Designing a minibinder for a bacterial tRNA methyltransferase

Our target is a bacterial tRNA (cytidine(34)-2'-O)-methyltransferase.

The target sequence, which may be one domain of the protein, is: MNEVVLYQPEIPPNTGNIIRLCANTQSKLSLIRPLGFELDNKHMRRAGLDYHDQSIVNVFDSFESWFSQRQCPFYTLSTHGKKYYHQQSYSHENIIMFGPETRGLPDHIRFHQMATCIKIPMAKAQRSLNLSNSVAICLYEVLRQQSFNFV

The starting minibinder is: GDEDEDEDEDALEELERYAEAIRNQFRTARPQARFLEEALGLPETAEALLEAVRETAEDQRNYLLAFARDEGLDEEYAEELFDEAFDEFEAGQ

The predicted pose of the binder on its target:
């Protein structure tokens, strides 16, 4: 099972889209606090999410708390990455971490010794991608290399 | 005093911030899908991106309207913010 990790996400509509995407693809979703919004039943209801969608979501108090339970290689998405996301060879289980919408990942996480920092190639002078679009792009390349075995 | 409280102005700013994030999703999706297909040779990813955007559009519309309703904001304004962004996305076909 692949895992998407959102580090300190700030915008509820983006997170809601990613929850749906992960539920639809049988991917695990981890959220690392602090969140820029309250994750409660009211917020989930507004996003149109049910308890099944919520069961794939895990919340961690810090990066260190999350990493203590994984202790394995992971990818970090950043415009500072020197490796293109689509040129990586993904395994049967992959972890991809995405930063907060307005700040990106801190350097000590982005370039963590267990991390491979990747980027999405973009046309010159394009504005930054929306977080949920970035997740969809990366996750579907992983799934494509896995021959969409979640079906 | 004025019956408008700071919470209403904060909620309005929050509504507009959420709507701008949704607009950004719509505005960046087609240019990026085109780049994925044409420059990177990844048509399946391009199609998946656009489908993901379409699949979540109704959820995002409902989110904005529900947020506006819950916070006592103008729902017609929230609907207009979403519809303008989505109409622009659809027109890019």
């Amino acid at each position: 099972m692949n895992e998407v990790v959102l580090y300190q996400p700030e915008i509820p509509p983006n997170t809601g889209n990613i929850i749906r995407l992960c539920a639809n693809t049988q991917s695990k979703l981890s959220l690392i606090r602090p969140l820029g919004f309250e994750l409660d039943n009211k917020h989930m209801r507004r996003a149109g999410l049910d308890y099944h969608d919520q069961s794939i979501v895990n919340v961690f108090d810090s990066f260190e708390s999350w990493f203590s339970q994984r202790q394995c290689p992971f990818y970090t998405l950043s415009t500072h990455g020197k490796k293109y996301y689509h040129q990586q060879s993904y395994s049967h289980e992959n972890i991809i971490m995405f930063g907060p919408e307005t700040r990106g990942l801190p350097d000590h996480i982005r370039f963590h010794q267990m991390a491979t920092c990747i980027k999405i190639p973009m046309a010159k002078a394009q504005r930054s991608l929306n977080l949920s679009n970035s997740v969809a792009i990366c996750l579907y390349e992983v799934l494509r290399q896995q021959s969409f075995n979640f079906v | 005093g004025d019956e408008d409280e700071d919470e209403d102005e904060d909620a309005l700013e929050e509504l507009e911030r959420y709507a701008e994030a949704i607009r950004n999703q719509f505005r960046t999706a087609r240019p990026q899908a085109r780049f994925l297909e044409e420059a990177l040779g990844l048509p399946e990813t391009a199609e998946a991106l656009l489908e993901a955007v379409r699949e979540t559009a109704e959820d995002q519309r409902n989110y904005l309207l529900a947020f506006a309703r819950d916070e006592g904001l103008d729902e017609e304004y929230a609907e207009e913010l979403f519809d303008e962004a989505f109409d622009e996305f659809e027109a890019g076909q």

Every structure and every effect on binding described here is a computer prediction, not a measurement.

We begin with T56N+D59S+F67Y, and this mutant is predicted to bind more tightly than the starting design. All three mutations lie on the binder's second helix. T56 rests against the target's N17, and asparagine keeps that contact while adding a hydrogen bond to the target's R20. The binder's D59 forms a salt bridge with that same arginine, which serine exchanges for a hydrogen bond. At position 67, tyrosine lies against the target's R46 just as phenylalanine does. Elsewhere, the binder's Q25 gives up a hydrogen bond to the target's N133. R20 may be well served by neutral polar partners, although we cannot divide the credit among mutations made together. We carry all three forward as the running best.

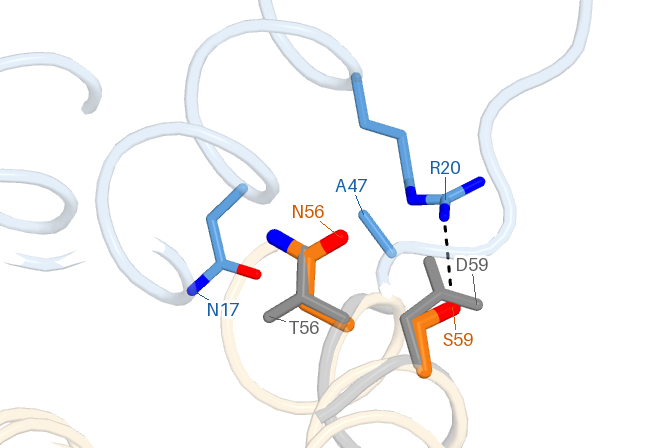
D59S and T56N near the target's N17, R20 and A47, with old side chains in gray, new ones in orange and target residues in blue. These views use one predicted model apiece and draw its polar contacts as dashes; the text follows the consensus of the predictions, so the two can differ.

Next comes A29V+T45E, and computed binding goes down sharply. In the running best, A29 on the binder's first helix only grazes the target's N133, while T45 on the second helix sits against the target's I137. The mutant has no reliably modelled complex, so we have no new contacts to read. Glutamate may be a poor neighbor for a hydrophobic isoleucine, especially with the target's E141 nearby, or valine may need more room than position 29 offers. We keep neither mutation.

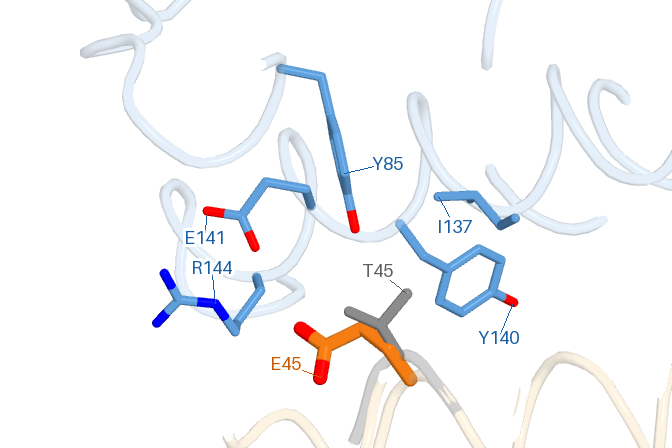
T45E with the target's Y85, I137, Y140, E141 and R144.

Q32V, on its own, is expected to reduce affinity greatly. The glutamine, on the binder's first helix, hydrogen bonds to the backbone of the target's P121 and leans on the target's L129. With valine there, the binder can no longer be placed with confidence. Valine is shorter and has no polar group on its side chain, so a reasonable inference is that this target loop needs a partner that can reach in and hydrogen bond to it. Q32 stays.

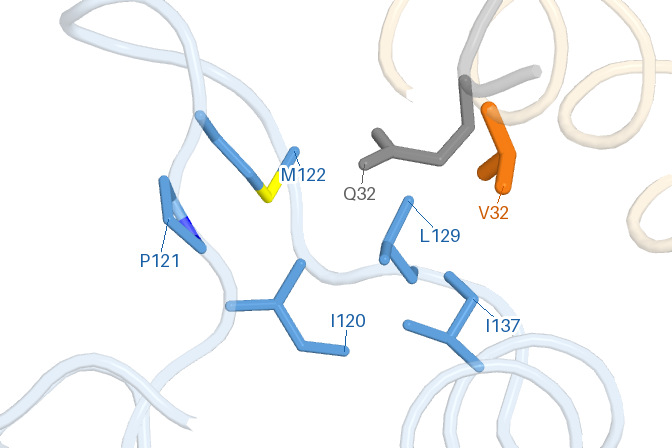
Q32V with the target's I120, P121, M122, L129 and I137.

With I22V+L40Y, the binder is predicted to bind much more weakly. Both positions are on the first helix, and both keep their partners: residue 22 still meets the target's P13, and residue 40 still meets the target's H86 and P121. The mutant even picks up contacts, from the binder's E44 to the target's R144 and from the binder's D70 to the target's K42. So the contacts do not explain the drop. Valine may fill its space less well, or tyrosine may be too bulky, and we leave both behind.

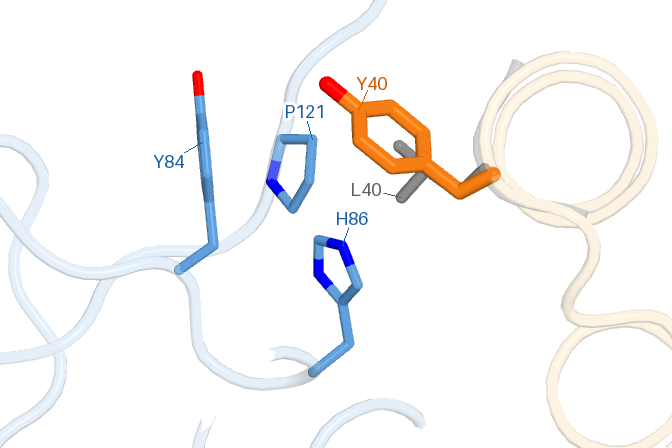
L40Y with the target's Y84, H86 and P121.

Now take L42R. Computed binding goes up. Position 42 is in the loop joining the binder's first two helices, where leucine simply touches the target's H86. Arginine keeps that contact, hydrogen bonds to the backbone of H86 and forms a salt bridge with the target's E141. It also lies against the target's R144, bringing like charges close, and farther away the binder's D70 gains a contact with the target's K42. A long side chain with a positive, hydrogen-donating tip seems to suit this spot well enough to outweigh any repulsion. L42R joins the running best.

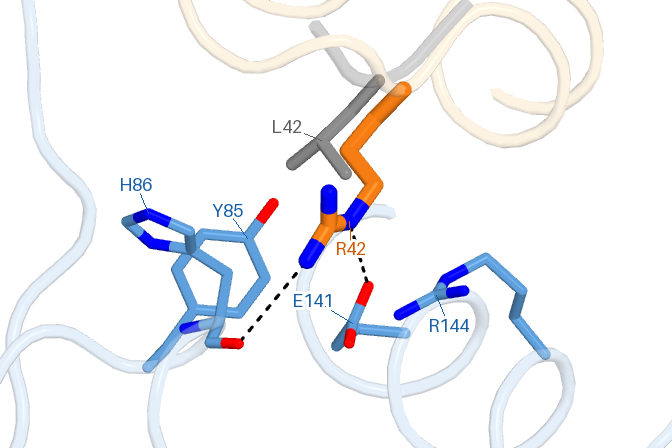
L42R with the target's Y85, H86, E141 and R144.

For E44I, the prediction is essentially unchanged. The glutamate, near the start of the binder's second helix, only brushes the target's R144 and F148. Isoleucine makes a fuller contact with F148, a natural pairing of hydrophobic side chains, but it brings no clear computed benefit, perhaps because the position is peripheral. We stay with E44.

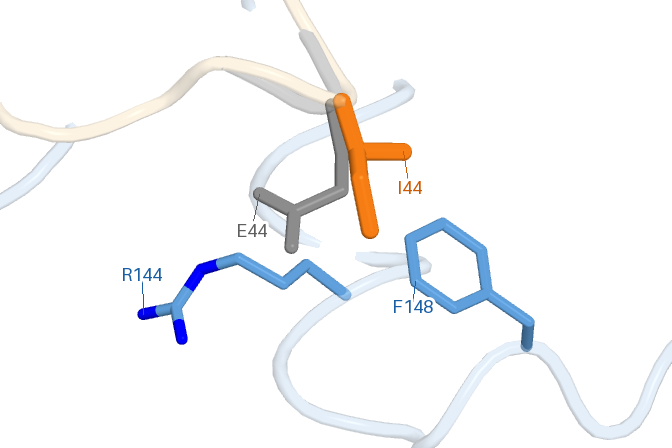
E44I with the target's R144 and F148.

The mutant Q25N+P31L+T45V is expected to reduce affinity by a large margin. In the running best, the binder's Q25 lies against the target's N130 and has a backbone hydrogen bond with N133. The binder's P31 hardly reaches the target's Q126, and T45 nestles against the target's I137 and Y140. No dependable complex emerges for the mutant. Asparagine shortens the reach at 25, leucine removes a proline that may shape the first helix, and valine takes away the hydroxyl at 45. Any of these could matter, and none is carried forward.

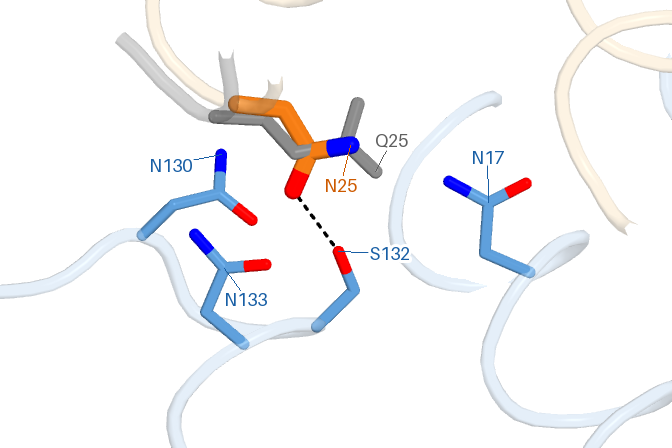
Q25N with the target's N17, N130, S132 and N133.

R17K leaves computed binding about where it is. In the running best, this arginine on the binder's first helix makes only glancing contact with the target's E10 and I11. Lysine preserves the positive charge and has no lasting contact with the target at all. There is apparently little to lose here, and the arginine remains.

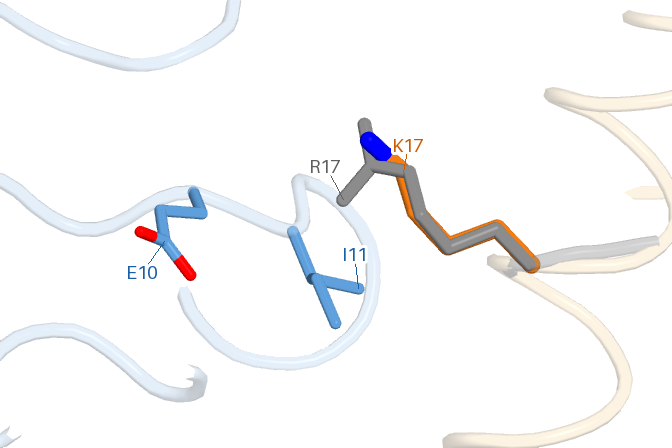
R17K with the target's E10 and I11.

We return to the binder's loop with R42D, and computed binding goes down steeply. The hydrogen bond to the backbone of the target's H86 disappears, as do the contacts with H86 and R144. In place of the salt bridge to the target's E141, we now have one negative charge near another. Elsewhere, the binder's Q32 gains a contact with the target's I137, and the binder's T28 loses one with R127. Taking leucine, arginine and aspartate together, we can infer that this position rewards reach and positive charge, with E141 apparently mattering more than R144. We keep R42.

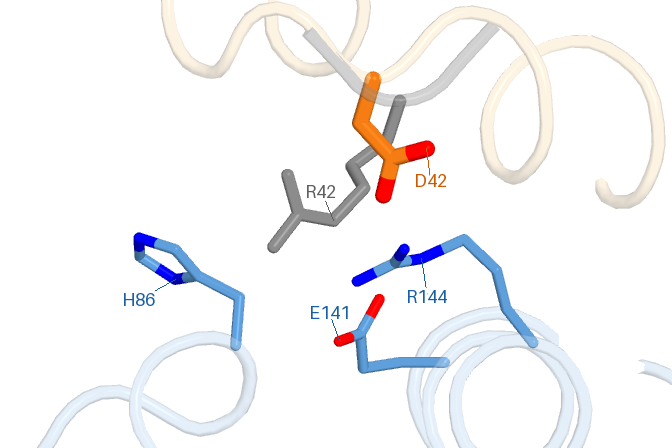
R42D with the target's H86, E141 and R144.

Q25F+F35I+T45L is predicted to bind far more weakly, and the modelling gives no trustworthy arrangement of the two proteins. In the running best, the binder's Q25 meets the target's N130 and N133, F35 covers the target's P121, M122 and A123, and T45 sits by I137 and Y140. Isoleucine at 35 may be unable to cover that loop as a flat ring does, and the larger residues at 25 and 45 would need extra space. We cannot tell which mutation is responsible, and the running best stands.

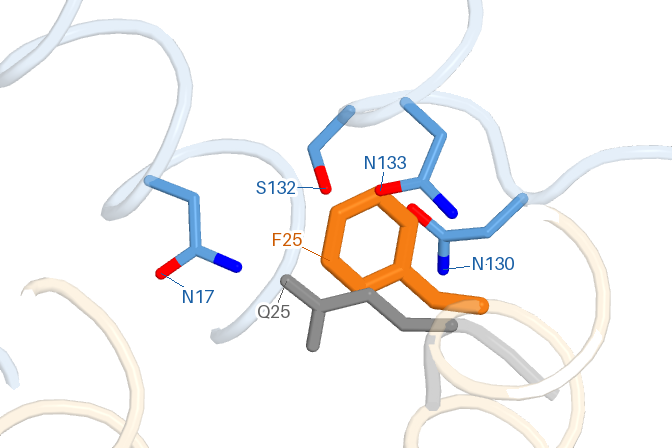
Q25F, laid onto the running best's pose, with the target's N17, N130, S132 and N133.

With L40I, we see no real change in predicted affinity. At the end of the binder's first helix, isoleucine touches the target's H86 and P121 just as leucine does. The two side chains have the same size and similar hydrophobicity, so the site seems tolerant of a shift in branching. We continue with leucine.

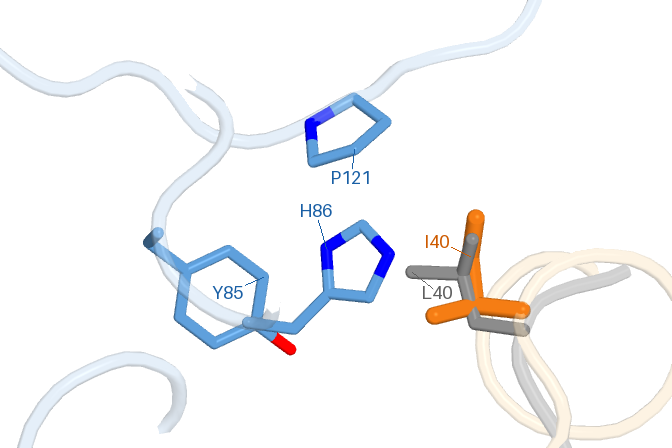
L40I with the target's Y85, H86 and P121.

The single mutation Y63H is expected to reduce affinity severely. From the binder's second helix, the tyrosine fits among the target's P12, P13, R46 and A47, and in the starting design it also hydrogen bonds to the target's H43. With histidine, the position of the binder becomes uncertain. A smaller, more polar ring probably cannot span the gap between the prolines and the target helix bearing R46. That points to Y63 as an anchor, and it stays.

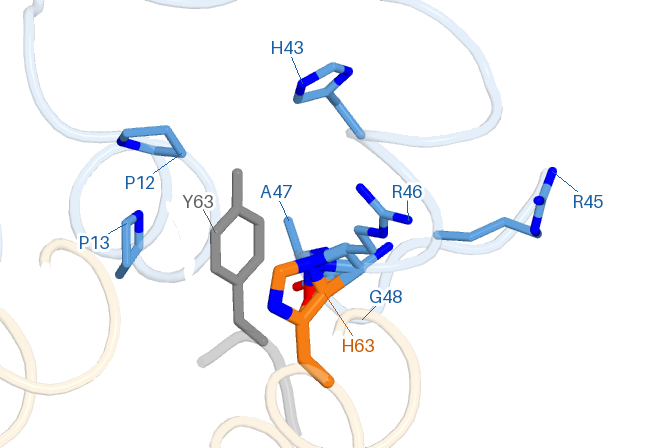
Y63H with the target's P12, P13, H43, R45, R46, A47 and G48.

When we make V53F, computed binding goes down a long way. The valine, on the binder's second helix, is only just in touch with the target's N133, and phenylalanine does make a more substantial contact there. But the binder's first helix pays for it. N24 loses a hydrogen bond to the backbone of the target's S128, T28 loses contact with the target's R127, and Q32 loses its hydrogen bond to the backbone of the target's P121. The ring plausibly acts as a wedge that shifts this helix off the target loop. We keep valine.

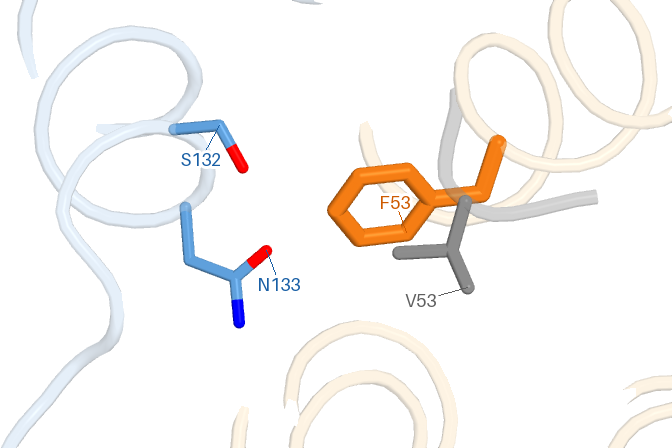
V53F with the target's S132 and N133.

N62Q makes no appreciable difference to computed binding. On the binder's second helix, asparagine and glutamine alike just skim the target's R46. Lengthening the amide side chain by one carbon finds no new partner, and the running best is unchanged.

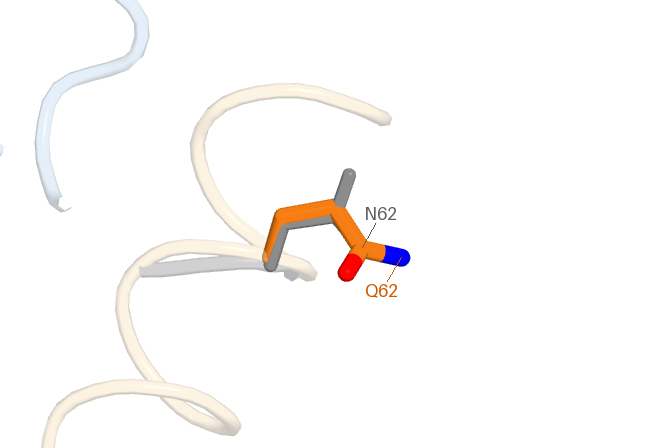
N62Q, with no target residue close enough to be drawn.

Now consider Q25F+A52F, which is expected to enhance affinity. A52, on the binder's second helix, has no consistent contact with the target, whereas phenylalanine reaches the target's N17, L21, S132 and A136. On the first helix, F25 retains the glutamine's contact with the target's N130 and the backbone hydrogen bond with N133, and lays its ring against N17 and N133. Around them, the binder's R17 and T28 gain contacts with the target's I11 and L129, respectively, and Q60 gains a hydrogen bond to the backbone of the target's P13. The binder's A21 and T45 lose their respective contacts with the target's I11 and I137.

The two rings appear to fill unused space on either side of the target's N17, though neither is tested alone. Notice that Q25F also appears with F35I+T45L, where computed binding falls, so that result cannot mean phenylalanine is always unwelcome at 25. Both phenylalanines enter the running best.

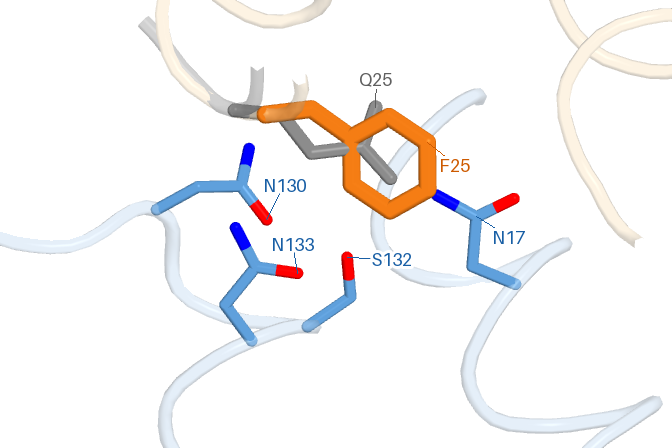
Q25F with the target's N17, N130, S132 and N133.

The combination A29Q+L40T+R42Q is predicted to bind much more weakly, with no convincing complex to inspect. In the running best, the binder's A29 is barely within reach of the target's N133, L40 rests on the target's H86 and P121, and R42 engages H86, E141 and R144. Glutamine at 42 cannot form the salt bridge with E141, threonine at 40 offers less hydrophobic surface, and glutamine at 29 may crowd the interface. These are all plausible contributors, and we adopt none of the mutations.

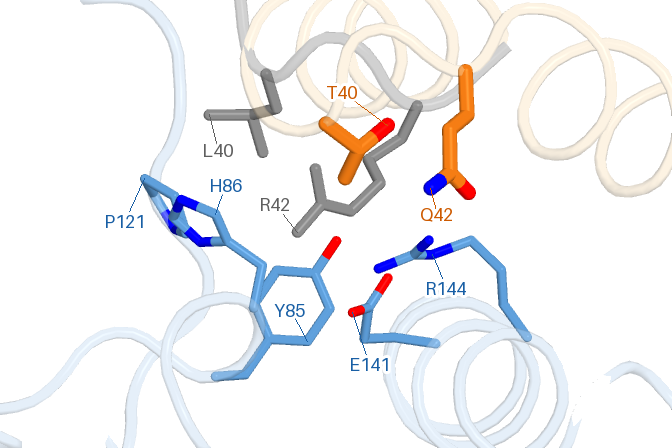
R42Q and L40T, laid onto the running best's pose, with the target's Y85, H86, P121, E141 and R144.

For A66V, computed binding holds roughly steady. Alanine on the binder's second helix touches the target's R46, and so does valine. The extra methyl groups seem to be accommodated without finding anything new, so we keep alanine.

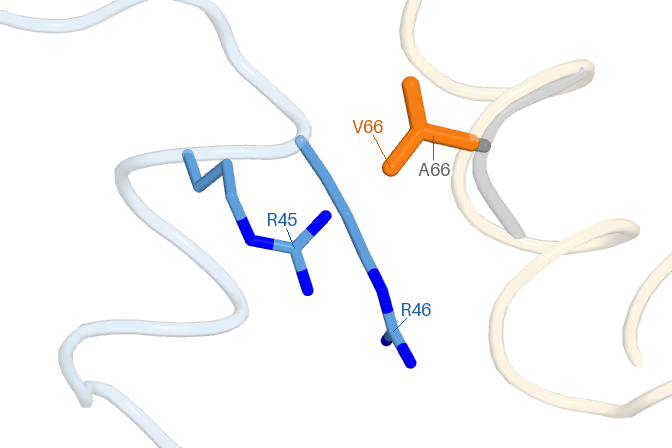
A66V with the target's R45 and R46.

The best design overall therefore carries Q25F+L42R+A52F+T56N+D59S+F67Y. Its modelled interface is confident, and it is predicted to bind far more tightly than the starting design.

Its sequence is: GDEDEDEDEDALEELERYAEAIRNFFRTARPQARFLEEALGRPETAEALLEFVRENAESQRNYLLAYARDEGLDEEYAEELFDEAFDEFEAGQ

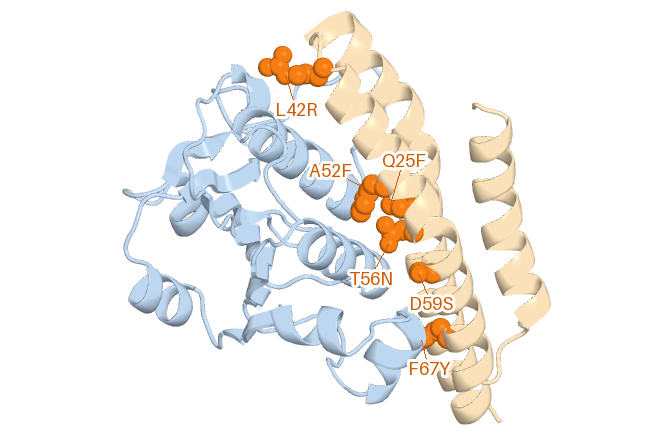
The whole final complex, with the target in pale blue, the binder in pale orange and the side chains that differ from the start as orange spheres.

So what does this target want from a binder? The predictions favor a large aromatic residue at binder position 63, among the target's P12, P13 and R46, and a long hydrogen-bonding side chain at 32 to reach the backbone of the target's P121. They favor arginine at 42, facing the target's H86 and E141, and phenylalanines at 25 and 52, as a pair, around the target's N17. The combination of N56, S59 and Y67 is also favored, on the helix that passes the target's R20 and R46. The modelled interface further rests on the binder's F35 over the target's P121 loop, a leucine-sized hydrophobic residue at 40, and the binder's D70 and E71 paired with the target's R46.

The predictions argue against a negative charge at binder position 42, a bulky ring at 53, valine at 32 and histidine at 63. They also suggest caution with replacing A29 or T45, although those are only ever changed alongside other residues. At positions 17, 44, 62 and 66, the substitutions we have seen make little difference to computed binding.